Engineer: The target is the epsilon subunit of a sodium-translocating ATPase from Eubacteriales. The site combines strands with loops rich in charged residues, and the binder is an antibody Fv.

Target: MAAKSFLLKIVTPQQLFYSGEVEMVVVEQASGQEGYMAGHSPALKRLEKGEVKIREAEGKEPRIVQIPGGHIHVGKTMAVYTRYAGWKAGE

Starting design: VH: QVQLVQSGAEVKKPGASVKVSCKASGYTFTRYDIHWVRQAPGQGLEWMGRIYPKDGDTKYAPRLQDRVTMTRDTSTSTVYMELSSLRSEDTAVYYCARLLFYVSTNERAGDYWGQGTTVTVSS VL: DVVMTQSPLSLPVTLGQPASISCKSSQSIKRSKLFPSLNWFQQRPGQSPRRLIYKISDRDSGVPDRFSGSGSGTDFTLKISRVEAEDVGVYYCMQTEQDPPTFGQGTRLEIK

Folding the sequences together gives this model.
Amino acid sequence: MAAKSFLLKIVTPQQLFYSGEVEMVVVEQASGQEGYMAGHSPALKRLEKGEVKIREAEGKEPRIVQIPGGHIHVGKTMAVYTRYAGWKAGE
Amino acid sequence: QVQLVQSGAEVKKPGASVKVSCKASGYTFTRYDIHWVRQAPGQGLEWMGRIYPKDGDTKYAPRLQDRVTMTRDTSTSTVYMELSSLRSEDTAVYYCARLLFYVSTNERAGDYWGQGTTVTVSS
Amino acid sequence: DVVMTQSPLSLPVTLGQPASISCKSSQSIKRSKLFPSLNWFQQRPGQSPRRLIYKISDRDSGVPDRFSGSGSGTDFTLKISRVEAEDVGVYYCMQTEQDPPTFGQGTRLEIK
């Protein structure tokens, strides 16, 4: 069975903003929203300004990070690289 | 099989507090948010807040955030909602619910509601 | 807060006829393939609410296919193709795109 979760990191030049086991990450790309889960083929993708939605568990409300854009490295572990990151207001 | 069972009806005076319990069974309690929704007599539904039982993280409706507290006890699979400084307009049926707002698949796309707890605030 | 405005507020319908309930949001709601942002609930007399529709148009488990949801942007619709007696109750739309989640004021569906 493929793993249900994967390690996600969100990295800025100043800090490791987020690191955790998650079940899905949803990002904004030029083509629209794209979701990544465990077992997705390796890829490096450009991200648009917008939200990074993090689903830590199926039954949990997603956590939302605002980014100005950046890149996502997709693989066994996943990393978002961005100039800055911030939790959506009220987080 | 999933079941949410709430505590019984309450009658309170203005200025008091009420604490309603919601006991969950039939699923992994710590993996799912529990939401609270109330309904005043003859009125619509109002979302009050939610708690994630694993870590106790909460989010409250801004109108209620100064008066509402949600807690949980993972050993008894029970969530609590406490509303303080009660007013007559807090008279309502209070529901707990397991709601999946953010479904990434059709799997487990159901909702489960408690039976409701009537809270009456009268002098 | 995002305001959800339903119309009509009262909807008398003849058995076997279609019914249509409108829900308009004060802010645009993006259609999400992965995260539902617009839901429809039914509350029968004396019962707890029950979700009918999530992700604008997806029927929840056990919901009859006479219920359908549609819409985009700020305009959303719940349709019942042929109203049955057990459909009596109040219907609510709910957005979860913006915090806090908010319900519409409800539409009371009645027979006749």

Analyst: Every structure and binding outcome here comes from prediction, not measurement. Numbering runs sequentially along each chain rather than following an antibody scheme. Each variant is built on and compared with the incumbent, the best design so far.

Engineer: Take heavy-chain tyrosine 102 to tryptophan with light-chain leucine 34 to tyrosine. Tyr102, in CDR-H3, lies against target Glu61 and Pro62, its backbone hydrogen-bonding to Arg55. Leu34, in CDR-L1, touches target Met24 and Val26. What happens?

Analyst: Predicted affinity rises, making this the incumbent. The tryptophan rests on target Arg55 and Pro62. The new tyrosine keeps leucine's contacts, adds target Gln33, Glu34 and Gly35, and hydrogen-bonds to the Gly35 backbone. Broader coverage of the strands may explain the gain, but neither mutation can be credited alone.

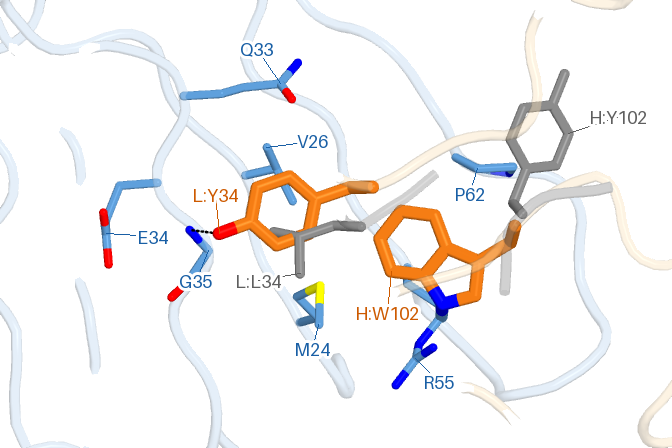
Heavy-chain tyrosine 102 to tryptophan and light-chain leucine 34 to tyrosine, with old side chains gray, new ones orange, and target residues including Met24, Gly35 and Arg55 blue. These views use one predicted model apiece and draw its polar contacts as dashes; the text follows the consensus of the predictions, so the two can differ.

Engineer: In CDR-H2, heavy-chain Tyr52 leans on target Lys60. What about tyrosine 52 to lysine?

Analyst: That is expected to hurt badly. The complex cannot be modelled reliably, so new contacts are unknown. Plausibly, a ring suits the target lysine's hydrocarbon stem better than another positive charge does.

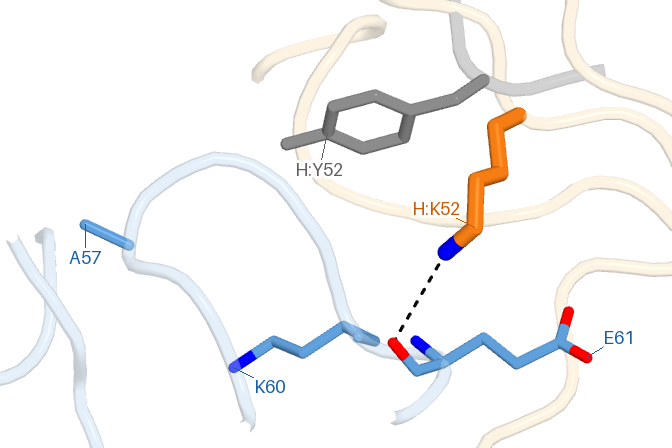
Heavy-chain tyrosine 52 to lysine, with target Ala57, Lys60 and Glu61.

Engineer: And light-chain arginine 31 to glutamate? This CDR-L1 arginine has no consistent target contact.

Analyst: Predicted affinity rises, and the mutation is kept. Glutamate finds no lasting partner either, though heavy-chain Trp102 gains contact with target Ile54 and a hydrogen bond to the Lys60 backbone. The charge reversal may act indirectly.

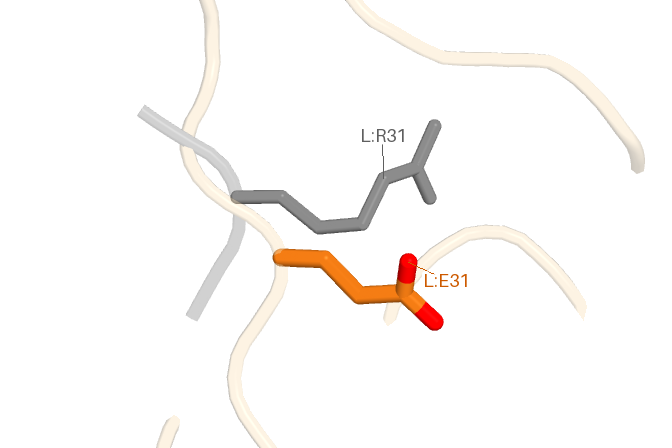
Light-chain arginine 31 to glutamate, with no target residue near enough to show.

Engineer: Heavy-chain Ser104, in CDR-H3, now hydrogen-bonds to target Glu58. How does serine 104 to tyrosine fare?

Analyst: It is expected to hurt. Tyrosine reaches target Met24, Met37 and Arg55, hydrogen-bonding to the arginine, but gives up Glu58. The added contacts apparently do not repay the lost bond or the cost of fitting a ring.

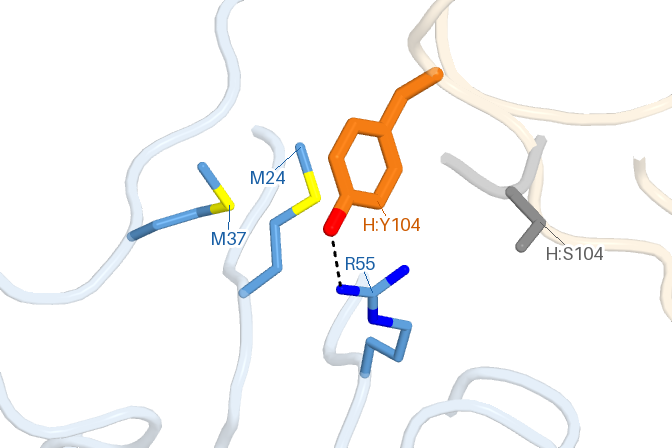
Heavy-chain serine 104 to tyrosine, with target Met24, Met37 and Arg55 and the old binder superimposed on the new pose.

Engineer: Consider heavy-chain aspartate 33 to phenylalanine with tyrosine 52 to histidine. Asp33, in CDR-H1, hydrogen-bonds to the target backbone at Gly59 and Glu61, while sitting near Glu61's negative charge. Tyr52 touches target Lys60.

Analyst: Predicted affinity falls steeply, and no dependable pose emerges. Losing aspartate's polar side chain, tyrosine's packing or both may outweigh any relief of repulsion.

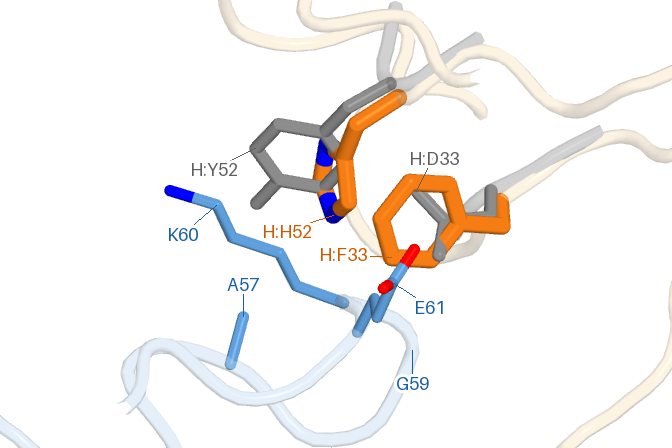
Heavy-chain aspartate 33 to phenylalanine and tyrosine 52 to histidine, overlaid on the earlier pose beside target Gly59, Lys60 and Glu61.

Engineer: What about heavy-chain arginine 31 to leucine with light-chain phenylalanine 35 to asparagine? The CDR-H1 arginine makes a salt bridge with target Glu23 and a backbone hydrogen bond with Gly59. The CDR-L1 phenylalanine touches target Lys53.

Analyst: The pair is expected to hurt. Leucine keeps the backbone bond but loses the salt bridge, while asparagine touches and hydrogen-bonds to target Lys53. Heavy-chain Trp102 loses its bond to target Lys60, and heavy-chain Ser104 switches from target Glu58 to Arg55. The missing charge or the missing ring could be responsible.

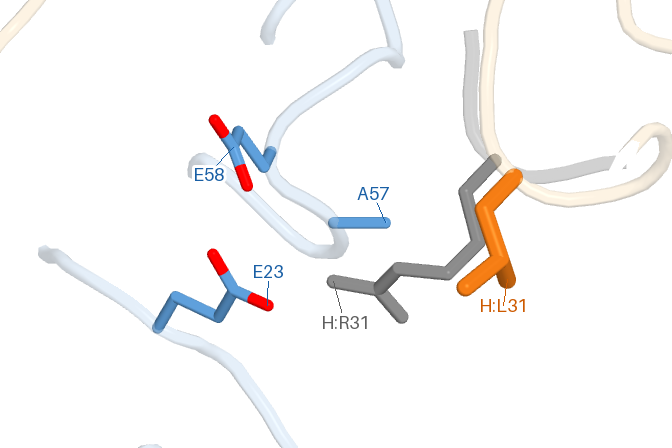
Heavy-chain arginine 31 to leucine, with target Glu23, Ala57 and Glu58.

Engineer: Heavy-chain Glu107, in CDR-H3, has no regular partner on the target. What does glutamate 107 to proline do?

Analyst: It is expected to help, and joins the incumbent. Proline has no regular partner either, so contacts do not explain this. It might stiffen the loop, or remove an unfavorable charge.

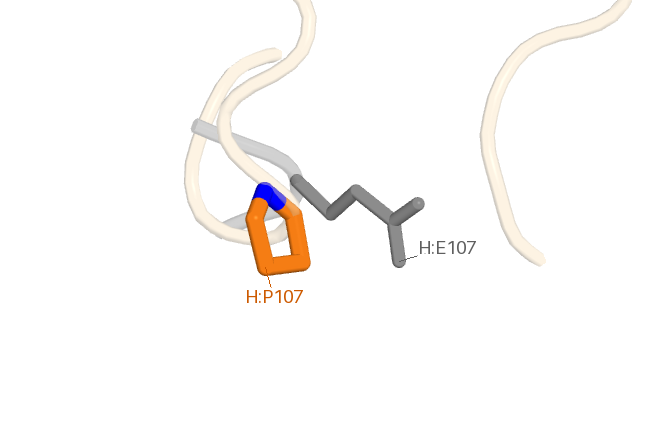
Heavy-chain glutamate 107 to proline, with no target residue in range.

Engineer: Light-chain Asp99, in CDR-L3, sits near the like charge of target Glu61. How about aspartate 99 to serine?

Analyst: Predicted affinity rises, so serine carries forward. It only grazes target Gly90, while light-chain Phe35 gains contact with target Gln33. Relief of charge repulsion is the likely reason.

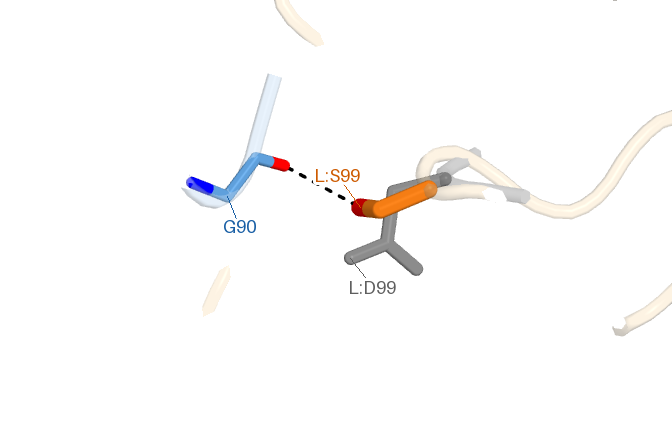
Light-chain aspartate 99 to serine, with target Gly90.

Engineer: And heavy-chain valine 103 to tryptophan? This CDR-H3 valine just brushes target Arg55.

Analyst: Here predicted affinity falls sharply. Tryptophan makes no persistent contact. Some contacts form elsewhere, but heavy-chain Arg50 and Phe101 stop packing against target Glu61, and heavy-chain Trp102 leaves target Val26. The bulk probably displaces useful neighbors.

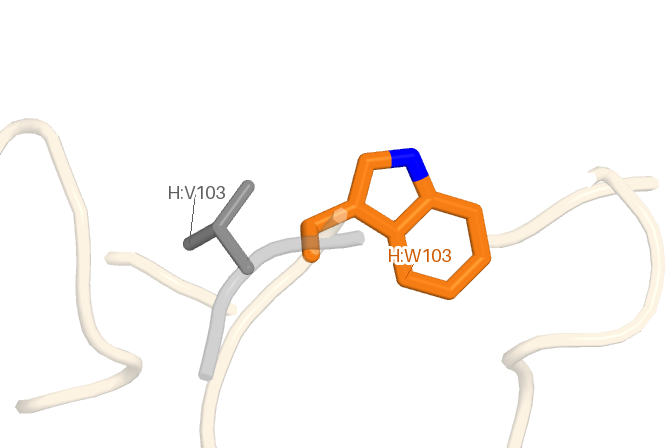
Heavy-chain valine 103 to tryptophan, with no target residue close enough to draw.

Engineer: Light-chain Leu38, in CDR-L1, does not consistently meet the target. What follows from leucine 38 to phenylalanine?

Analyst: Predicted affinity is about level, and the incumbent keeps leucine. Phenylalanine does not engage the target either, which may be why the swap matters little.

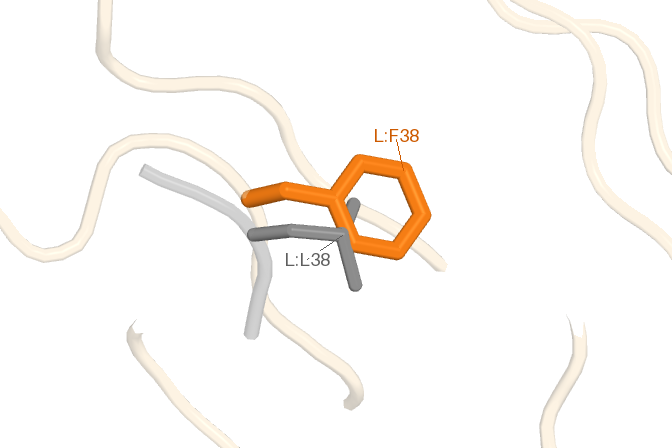
Light-chain leucine 38 to phenylalanine, with no target residue nearby.

Engineer: Suppose heavy-chain tyrosine 52 to arginine comes with valine 103 to isoleucine. The tyrosine rests on target Lys60, and the valine skims Arg55.

Analyst: Together they are expected to hurt greatly. Isoleucine skims Arg55 as valine does. The new arginine forms a salt bridge with target Glu56 and hydrogen-bonds to the Glu61 backbone, but loses the Lys60 packing and approaches positive Arg63. That makes arginine the likelier cause, though this pair cannot establish it.

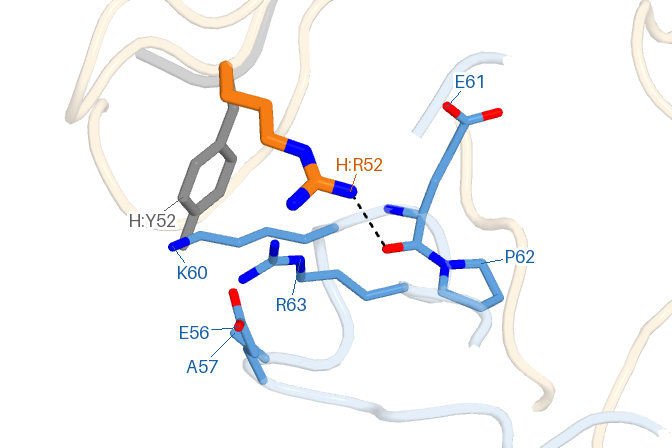
Heavy-chain tyrosine 52 to arginine, with target residues including Glu56, Lys60 and Arg63.

Engineer: Heavy-chain Phe101, in CDR-H3, lies against target Glu61. What about phenylalanine 101 to tyrosine?

Analyst: Predicted affinity falls. Tyrosine touches target Lys60, Glu61 and Pro62, but heavy-chain Asp33 and Arg50 lose their packing on target Lys60 and Glu61, respectively. Accommodating the hydroxyl may disturb the fit around this target loop.

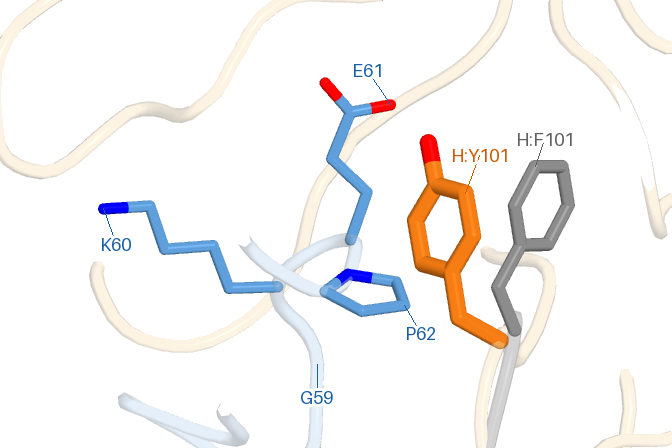
Heavy-chain phenylalanine 101 to tyrosine, with target Gly59 through Pro62.

Engineer: How about heavy-chain asparagine 106 to serine? This CDR-H3 asparagine has only glancing contact with target Glu58.

Analyst: Little change in affinity is predicted, so asparagine stays. Serine makes the same glancing contact, suggesting either small polar residue suffices.

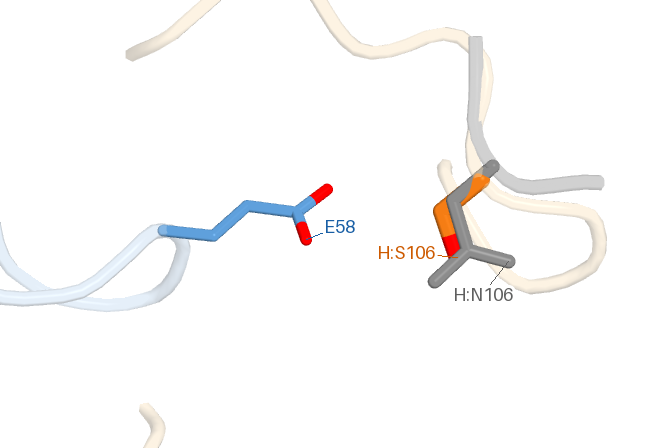
Heavy-chain asparagine 106 to serine, with target Glu58.

Engineer: What does heavy-chain tyrosine 52 to arginine do alone, replacing the ring against target Lys60?

Analyst: Predicted affinity falls a long way, so that loss does not require isoleucine. Arginine again bonds to the target Glu61 backbone and sits near Arg63, this time without the salt bridge. Lost packing and charge repulsion probably both contribute.

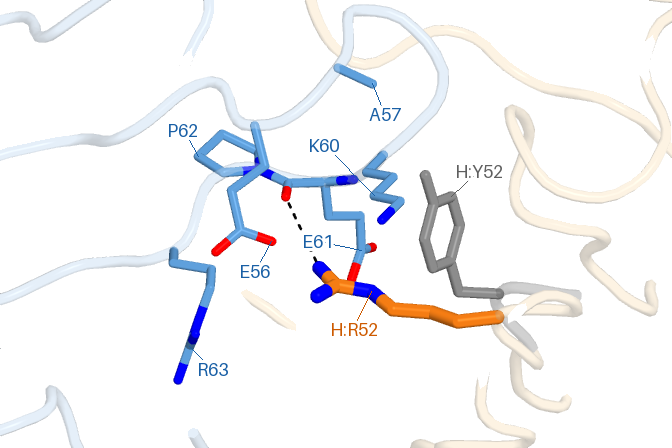
Heavy-chain tyrosine 52 to arginine, with target residues including Lys60, Glu61 and Arg63.

Engineer: Heavy-chain Arg50, in CDR-H2, lies along target Glu61 and forms a salt bridge with it. What about arginine 50 to histidine?

Analyst: It is expected to hurt severely. Histidine hydrogen-bonds to Glu61, but being shorter and mostly neutral, it likely cannot replace arginine's reach and charge. Heavy-chain Trp102 also loses target Val26, and light-chain Phe35 loses target Gln33.

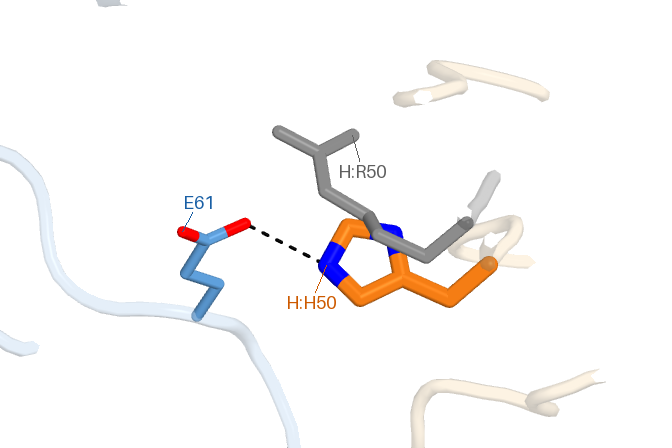
Heavy-chain arginine 50 to histidine, with target Glu61.

Engineer: Which design comes out best overall?

Analyst: The incumbent with heavy-chain tyrosine 102 to tryptophan and glutamate 107 to proline, plus light-chain arginine 31 to glutamate, leucine 34 to tyrosine and aspartate 99 to serine. Its predicted affinity is far above the starting design's, and its interface is modelled with confidence.

Final design: VH: QVQLVQSGAEVKKPGASVKVSCKASGYTFTRYDIHWVRQAPGQGLEWMGRIYPKDGDTKYAPRLQDRVTMTRDTSTSTVYMELSSLRSEDTAVYYCARLLFWVSTNPRAGDYWGQGTTVTVSS VL: DVVMTQSPLSLPVTLGQPASISCKSSQSIKESKYFPSLNWFQQRPGQSPRRLIYKISDRDSGVPDRFSGSGSGTDFTLKISRVEAEDVGVYYCMQTEQSPPTFGQGTRLEIK

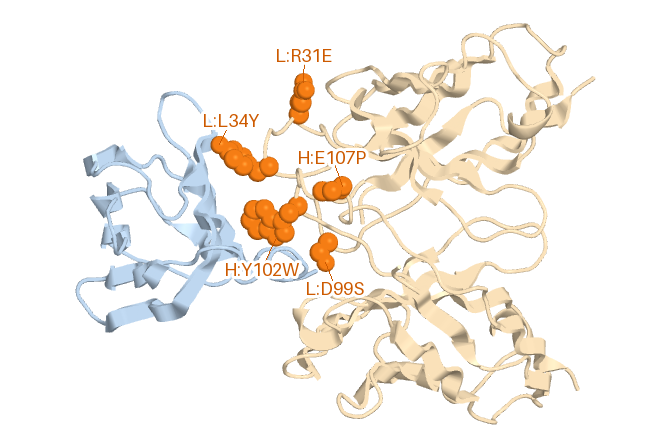
The whole final complex, with the target pale blue, the binder pale orange and side chains that differ from the start as orange spheres.

Engineer: So what does this target want from a binder?

Analyst: The predictions favor a close fit around the target loop from Glu58 to Pro62. Its Glu61 takes positive partners, heavy-chain Arg50 and Lys59, and a plain ring at heavy-chain Phe101. Neutral serine is preferred to aspartate at light-chain 99. Target Lys60 suits heavy-chain Tyr52, while heavy-chain Asp33 bonds to the loop's backbone and small, polar Ser104 bonds to target Glu58.

On the strands, the favored design uses aromatic side chains, heavy-chain Trp102 and light-chain Tyr34 and Phe35, around target Val26, and pairs heavy-chain Arg31 with target Glu23. The evidence for these, as for heavy-chain Asp33, comes from paired mutations. Heavy-chain Pro107 and light-chain Glu31 are favored without steady contact.

The predictions argue against a positive charge at heavy-chain 52, histidine at heavy-chain 50, an added hydroxyl at heavy-chain 101, and large rings at heavy-chain 103 or 104. Extra contacts are not expected to help when they cost the existing fit around the target loop.